# Fitting a minibinder to a DinB-like protein

How does a binder grip a surface that is oily in some places and charged in others? The largely helical site on this DinB-like domain-containing protein from Sphaerobacter mixes leucines and tryptophans with arginines, acids and amides. A partner has to cover the nonpolar patches while accommodating the polar groups between them.

Target sequence: MPISTDERLAILQDIQREWLALTRAVRDLSDDDLEQGQLANGWTIKVTMGHVTAWERKLIDEIRHLERGEVFNWPHMDVFNPEQAALDASRPAAEIREDFWRTHNELIQLLETTPILSRELVASDTYTHYPDHTAQVMEWRKQIGRG

The starting design is a 76-residue minibinder that meets the site with two helices: DEAEELFELIAELLEEAFEDPDGEADYQVLAQNARFFRYLKEQSDDPEVRERAKELAEILEDFLEDLEEERERRAA

This is the structural model for those sequences.
């Protein structure tokens, strides 16, 4: 059963609020910052951005399968995350940055119209996920005196 | 109010973008938000939200036009 327009708007505003906080943390960083900045968990900022993008891409694919009535198979996060991290480590920062913006824009447009939107479907890939990485980047910024 | 928090965050982003109007990242972030505020203006049944979303979309669109002109000047 589709959610109300009011509930859809509330979900989208939660996503965009936390996304905006994350984008504010990374938007002024150079390609060198993305390549060299190392977060507390040992990932670079570049790999962390790719990780966020990968989960958003997963959500897009999941929604498309579910809309067609198809089963969506997903590897466990203990497999998915390190595999994606390895792939993204070899990509140029500029490519990761472009995918970061493009994938999120695609996701939001899909969520504006999909009949299957619910908080359960999206929360862990979006508005509960972004803040962890915002905090990691903000701590790195503080440690290097960037603010 | 969820809408109010989002409006405050975009105002902060606009201030930062005015100080350092750098390239593609600023354009993409601002374009995404202009599009979303147009959507919010069209869908919300709260007249205050509709009016504020419309105002912010227009401000963002004007700023995006300025960024587009600057990018074209730098590319020439």
């Amino acid at each position: 059963m589709p959610i109300s327009t009011d509930e859809r708007l509330a979900i989208l505003q939660d996503i965009q609020r936390e996304w905006l906080a994350l984008t504010r943390a990374v938007r002024d960083l150079s390609d060198d910052d993305l390549e060299q900045g190392q977060l507390a968990n040992g990932w670079t900022i570049k790999v962390t951005m790719g990780h966020v993008t990968a989960w958003e891409r997963k959500l897009i694919d999941e929604i498309r399968h579910l809309e067609r009535g198809e089963v969506f198979n997903w590897p466990h996060m203990d497999v998915f995350n390190p595999e994606q991290a390895a792939l993204d480590a070899s990509r140029p920062a500029a490519e990761i940055r472009e995918d970061f913006w493009r994938t999120h824009n695609e996701l939001i447009q899909l969520l504006e119209t999909t009949p299957i939107l619910s908080r359960e479907l999206v929360a862990s890939d979006t508005y509960t996920h972004y803040p962890d990485h915002t905090a990691q980047v903000m701590e790195w910024r503080k440690q290097i005196g960037r603010g | 109010d969820e809408a109010e928090e989002l409006f405050e965050l975009i105002a902060e982003l606009l201030e930062e973008a005015f100080e350092d109007p750098d390239g593609e990242a600023d354009y993409q972030v601002l374009a995404q938000n202009a599009r979303f505020f147009r959507y919010l203006k069209e869908q919300s049944d709260d007249p205050e939200v509709r009016e504020r979303a419309k105002e912010l979309a227009e401000i963002l669109e004007d700023f995006l036009e300025d960024l587009e002109e600057e990018r074209e000047r730098r590319a020439a």

All structures and outcomes here are computed, and no experiment has tested them. Each step mutates the best design so far and is compared with it.

## Step 1: F36L

What happens when leucine replaces Phe36 in the binder's second helix?

Prediction: The modelled interaction gets much weaker. Phe36 lies against the target's Leu12, Gln13 and Gln16, whereas the leucine variant cannot be placed reliably at all. Leucine is also hydrophobic, so the ring's size and flat face probably matter. Phe36 stays.

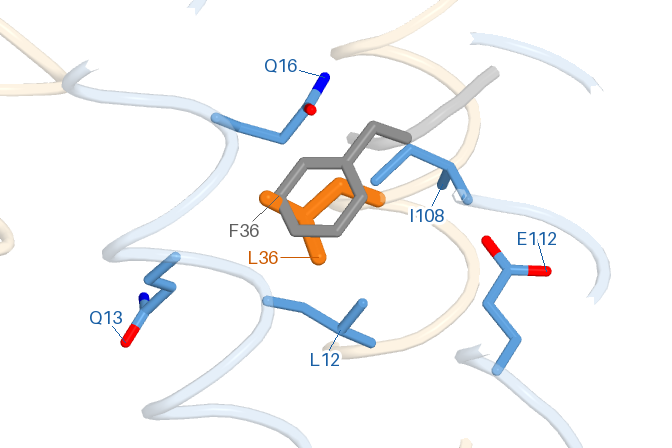
F36L near target Leu12, Gln13 and Gln16, with the old side chain gray, the new one orange and target residues blue. The close-ups each come from a single predicted structure, whose polar contacts are dashed; the text follows the consensus of the predictions, so the two can differ.

## Step 2: D26S

How does serine compare with Asp26, early in the binder's second helix?

Prediction: Modelled binding weakens. Asp26 forms a salt bridge with the target's Arg27, while serine offers that residue a hydrogen bond. A neutral hydroxyl seems an incomplete substitute for an opposite charge, and aspartate is kept.

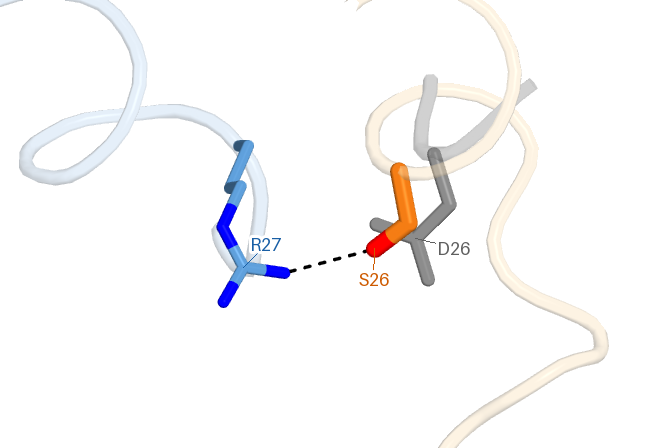
D26S beside target Arg27.

## Step 3: E2R

What follows from reversing the charge of Glu2, at the start of the binder's first helix?

Prediction: The modelled interaction gets stronger. Glu2 sits near the target's Asp14, acid facing acid. Arginine forms a salt bridge there and rests against Ala10, Gln13 and Asp14. Relief of the repulsion plausibly outweighs its closeness to the target's positive Arg17 and Arg119. E2R is carried forward.

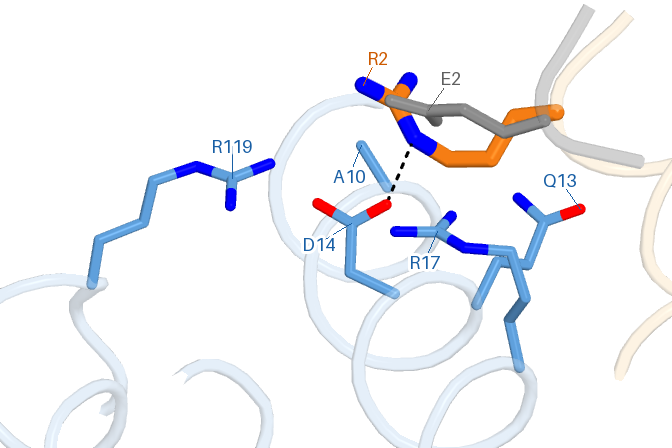
E2R among target Ala10, Gln13, Asp14, Arg17 and Arg119.

## Step 4: F36H

How does the design respond to histidine in place of its Phe36?

Prediction: The result is a far weaker modelled interaction. The phenyl ring's fit against target Leu12, Gln13 and Gln16 gives way to an uncertain binding arrangement. Histidine is aromatic but smaller and more polar, so a ring alone appears insufficient. The mutation is dropped.

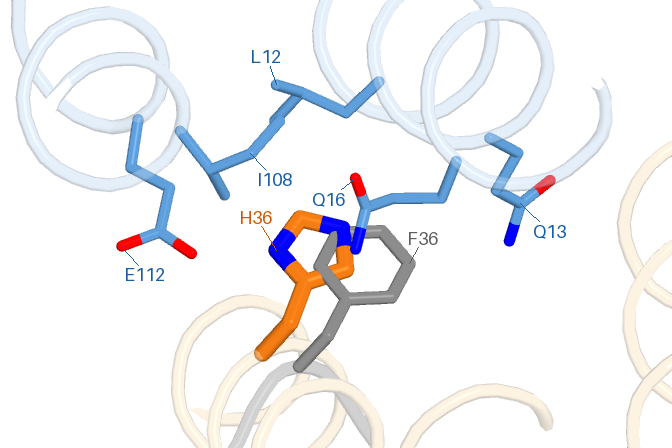
F36H with target Leu12, Gln13 and Gln16.

## Step 5: L13A

What is the effect of trimming Leu13, in the binder's first helix, to alanine?

Prediction: Modelled binding falls sharply. Leucine leans on the target's Arg27, while alanine only grazes Leu20 and Arg24. Arginine has a hydrocarbon stem beneath its charged tip, and a methyl group is probably too short to cover such surfaces here. Leucine remains.

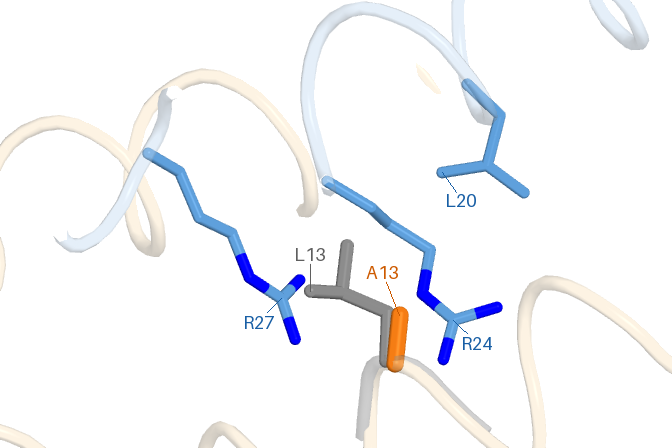
L13A facing target Leu20, Arg24 and Arg27.

## Step 6: F36S

What does serine do at the binder's position 36?

Prediction: It makes the modelled interaction much weaker. With the ring gone from target Leu12, Gln13 and Gln16, no dependable placement emerges. Together, the leucine, histidine and serine variants suggest that this spot needs a large, flat, nonpolar group. Phe36 is retained.

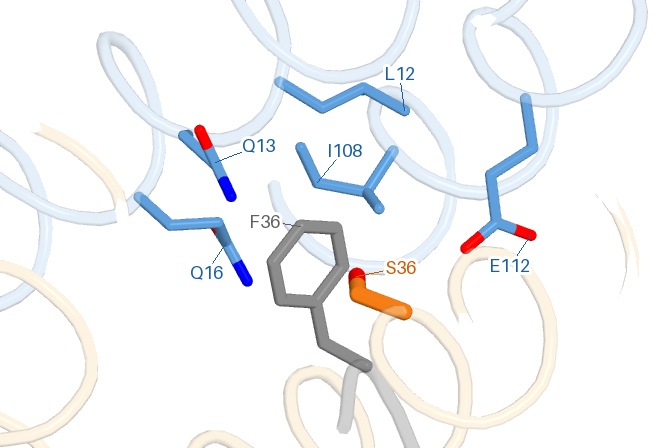
F36S near target Leu12, Gln13 and Gln16.

## Step 7: R2S

Where does changing the binder's Arg2 to serine leave the design?

Prediction: The modelled interaction is about as strong as before. Arginine's packing and its salt bridge to target Asp14 give way to hydrogen bonds with Asp14 and Arg17, and binder Phe36 loses touch with target Gln13. The gain in step 3 may therefore owe more to removing an acid than to adding a base. With no clear advantage for serine, Arg2 stays.

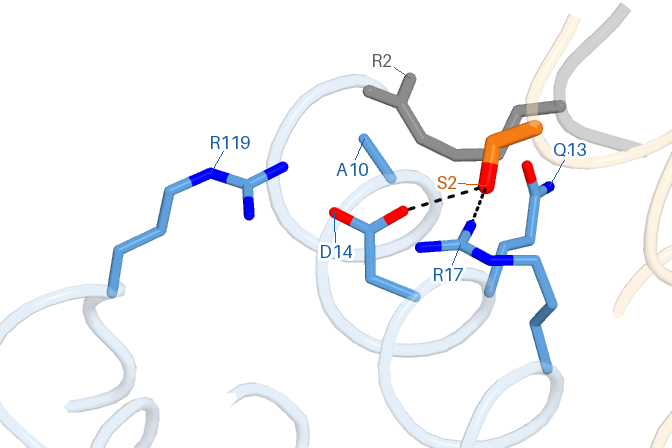
R2S alongside target Asp14 and Arg17.

## Step 8: Y39F + Q43K

How does the binder fare with phenylalanine for Tyr39 and lysine for Gln43, late in its second helix?

Prediction: The pair weakens the modelled interaction. Phenylalanine keeps tyrosine's contacts with target Leu9, Leu12 and Glu112 but lacks the hydroxyl that bonds to the Glu112 backbone. Lysine, like glutamine, lies against target Leu9. Either the lost hydrogen bond or the added charge could be responsible, and neither mutation is kept.

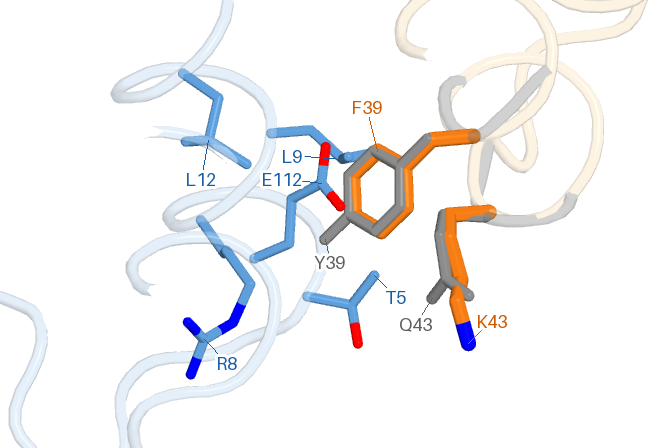
Y39F + Q43K near target Leu9, Leu12 and Glu112.

## Step 9: A25V

What comes of enlarging Ala25, at the beginning of the binder's second helix, to valine?

Prediction: Modelled strength is essentially unchanged. Alanine touches target Arg27 and Trp101, and valine only Trp101. Binder Val29 shifts from target Trp101 to Trp19, binder Asn33 takes up target Leu20 as binder Leu9 leaves it, and binder Gln32 loses a hydrogen bond to Trp19. These exchanges seem to cancel, so alanine stays.

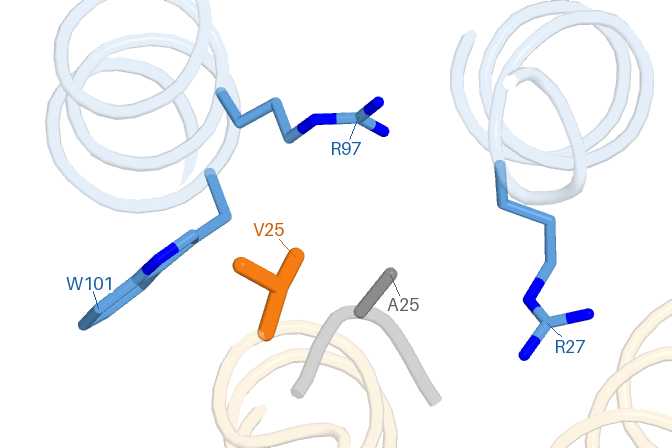
A25V with target Arg27, Arg97 and Trp101.

## Step 10: R35H + L40V

What if histidine replaces Arg35 and valine replaces Leu40 in the binder's second helix?

Prediction: The modelled interaction becomes far weaker. Arg35 touches target Gln109 and forms a salt bridge with Glu112, while histidine lies against Glu112 and hydrogen-bonds to it. Leu40 contacts target Gln13, but the shorter valine only brushes target Leu9. Binder Ala3 also loses its backbone hydrogen bond to Gln13. This step cannot apportion the loss between the mutations, and both are discarded.

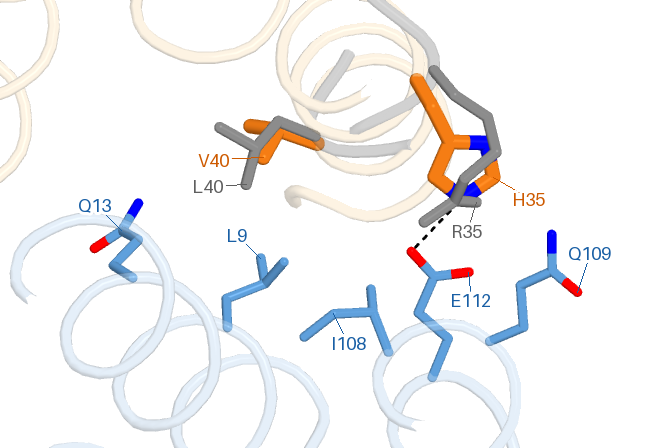
R35H + L40V near target Leu9, Gln13, Gln109 and Glu112.

## Step 11: Q32K

How does lysine perform in place of Gln32, midway along the binder's second helix?

Prediction: Modelled binding drops steeply. Glutamine hydrogen-bonds to target Trp19 and Asn105, whereas the lysine variant finds no convincing position on the target. An amide can both donate and accept hydrogen bonds, while lysine only donates and brings a charge that may be costly to bury. Gln32 remains.

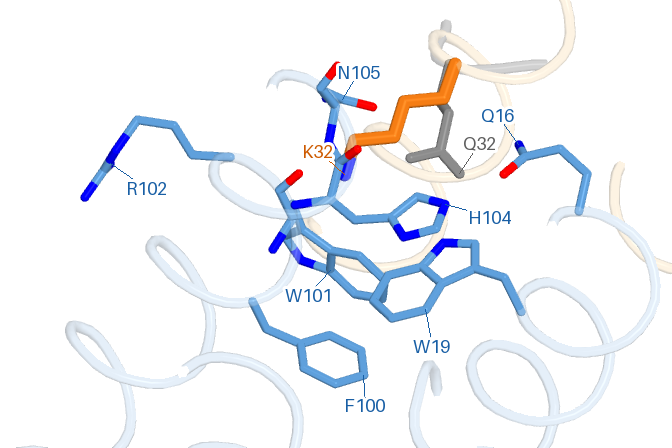
Q32K, with the variant laid onto the earlier design's pose, near target Trp19, Trp101 and Asn105.

## Step 12: V29L

What results from exchanging Val29, in the binder's second helix, for leucine?

Prediction: A stronger modelled interaction results. Valine contacts target Trp101, and leucine reaches both Trp101 and Arg27. Binder Gln32 gains contact with Trp101 and binder Asn33 hydrogen-bonds to target Gln16, although the binder's Leu13–Arg27, Ala25–Trp101 and Gln32–Trp19 links to the target lapse. Leucine probably fills the space between ring and arginine stem better, and it also suits helices. V29L joins the best design so far.

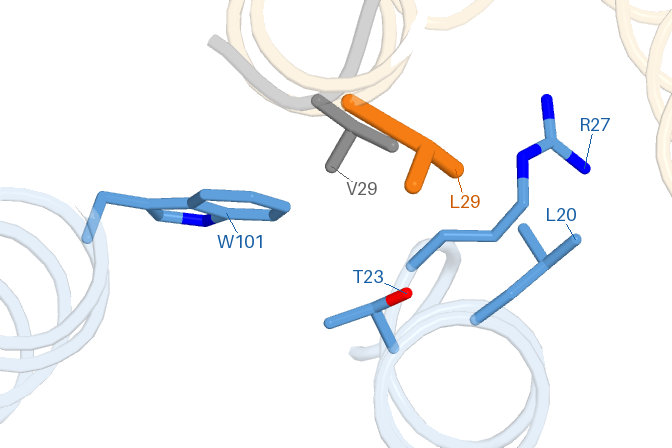
V29L among target Leu20, Thr23, Arg27 and Trp101.

## Step 13: Q32N

What does shortening the binder's Gln32 to asparagine do?

Prediction: The modelled interaction gets weaker. Glutamine now hydrogen-bonds to target Gln16 and lies against Trp101 and His104. Asparagine instead bonds to Asn105 and the Trp101 backbone, and binder Asn33 loses its bond to Gln16. The amide is the same, so glutamine's longer reach probably counts. It is kept.

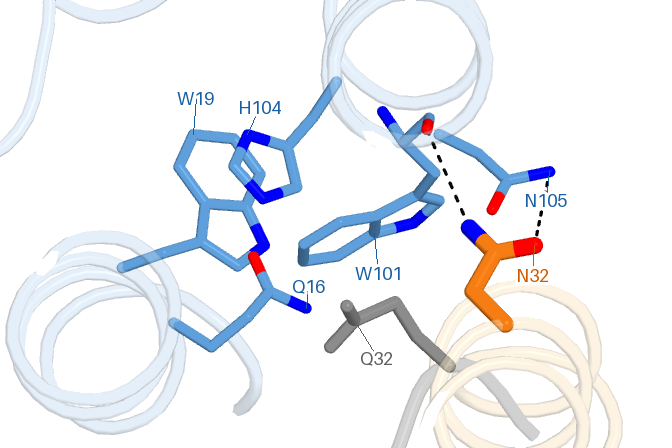
Q32N with target Gln16, Trp101, His104 and Asn105.

## Step 14: L6Y + L13I

How do tyrosine for Leu6 and isoleucine for Leu13 affect the binder's first helix and its fit?

Prediction: Together they weaken modelled binding. Leu6 contacts target Gln13, Gln16 and Arg17, while tyrosine contacts Gln16 and Leu20. Isoleucine settles against target Leu20 and Arg24, which Leu13 now only skims. However, binder Leu29 leaves target Arg27, and binder Gln32 and Asn33 lose their bonds to Gln16. The new shapes may disturb the neighboring helix, though neither mutation can be singled out. Both leucines stay.

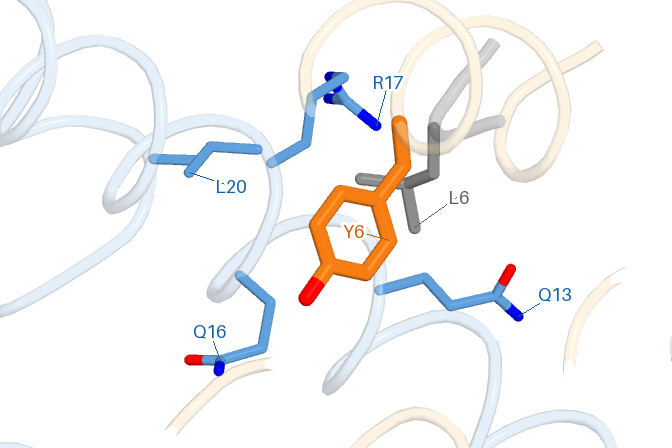
L6Y near target Gln13, Gln16, Arg17 and Leu20.

## Step 15: A25W

What happens with tryptophan in place of the binder's Ala25?

Prediction: Modelled binding is weaker. Alanine now hardly reaches target Arg27, while tryptophan spreads across Arg27, Arg97, Phe100 and Trp101. Yet binder Leu29 loses Arg27 and Trp101, and binder Gln32 loses its bond to target Gln16. Since valine is tolerated here, the much larger ring probably displaces more useful contacts. Ala25 is retained.

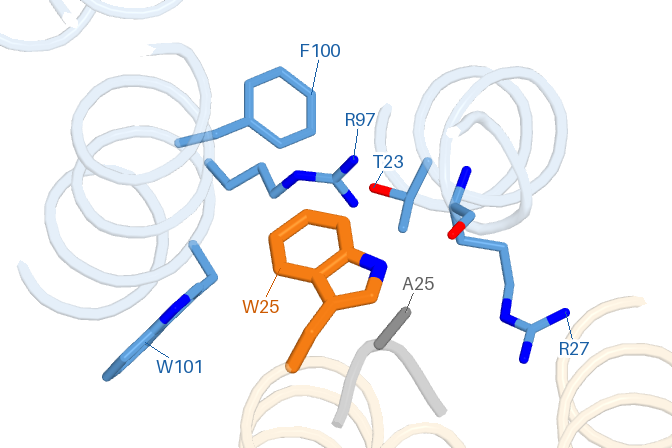
A25W among target Arg27, Arg97, Phe100 and Trp101.

## Step 16: L9M + R35H

How does the binder fare with methionine for Leu9 in its first helix and histidine for Arg35 in its second?

Prediction: The modelled interaction strengthens. Leucine contacts target Leu20, and the longer, more flexible methionine extends across Arg17, Leu20 and Ala21. Histidine again trades arginine's salt bridge and Gln109 contact for packing and a hydrogen bond with target Glu112. Neither mutation is tested alone, so the credit is shared and both are carried forward. Histidine's presence here also points to L40V as the likelier problem in step 10, although the backgrounds differ.

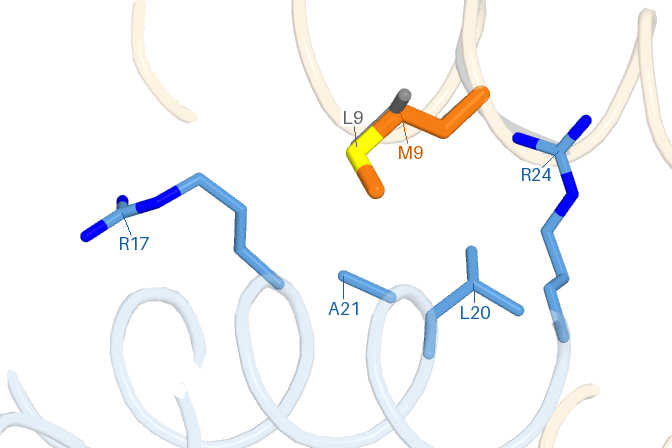
L9M beside target Arg17, Leu20, Ala21 and Arg24.

## Step 17: Q32N

What does asparagine at the binder's position 32 do in this updated design?

Prediction: The modelled interaction gets much weaker. Asparagine retains a hydrogen bond to target Gln16 and adds one to Asn105, but gives up glutamine's packing against Trp101 and His104. Binder Asn33 loses Gln16 and binder Leu29 loses Arg27, despite some new contacts from the first helix. Reach again appears important, though the contacts do not explain why the penalty exceeds that in step 13. Gln32 stays.

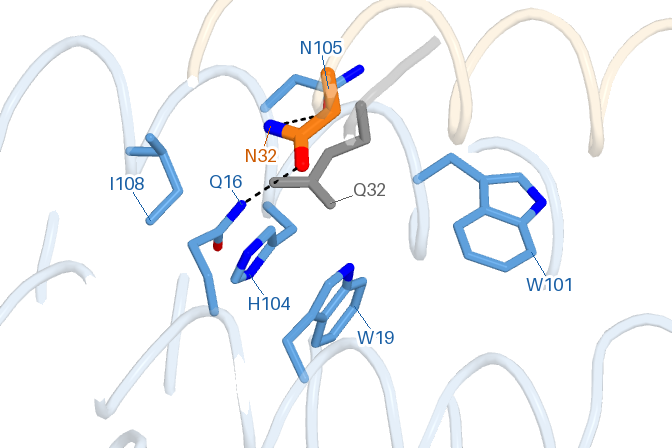
Q32N near target Gln16, Trp101, His104 and Asn105.

## What the target asks of a binder

The best design overall comes from step 16 and carries E2R + L9M + V29L + R35H. Its interface is modelled with confidence, and its predicted interaction is far stronger than the starting design's.

Final sequence: DRAEELFEMIAELLEEAFEDPDGEADYQLLAQNAHFFRYLKEQSDDPEVRERAKELAEILEDFLEDLEEERERRAA

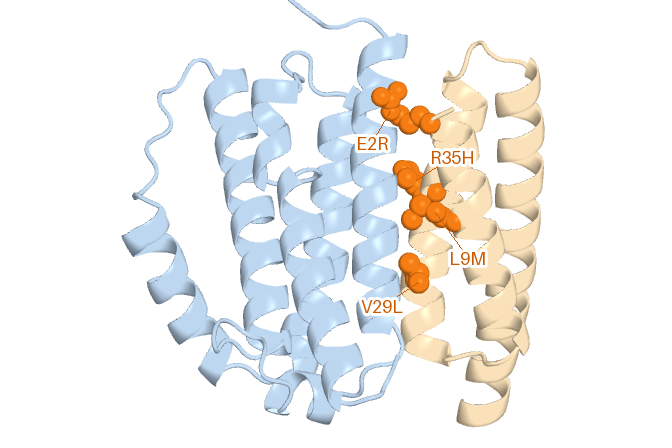
The whole final complex, with the target pale blue, the binder pale orange and side chains that differ from the start as orange spheres.

On the binder's second helix, the predictions favor a large nonpolar ring at 36, against target Leu12, Gln13 and Gln16, and a long neutral amide at 32, spanning Gln16, Trp101 and His104. They also favor leucine at 29 between target Arg27 and Trp101, and an acid at 26 to pair with Arg27. Evidence for keeping Tyr39, Leu40 and Gln43 near target Leu9 comes only from paired mutations.

On the first helix, they favor a substantial hydrophobic side chain at 13 and arginine or serine at 2, near target Asp14. Methionine at 9, over target Leu20, is supported only together with His35, and Leu6 only by a paired test.

The predictions argue against an acid facing target Asp14, shrinking binder positions 13 or 36, lysine or asparagine at 32, and a bulky ring at 25, where new contacts come at the expense of existing ones.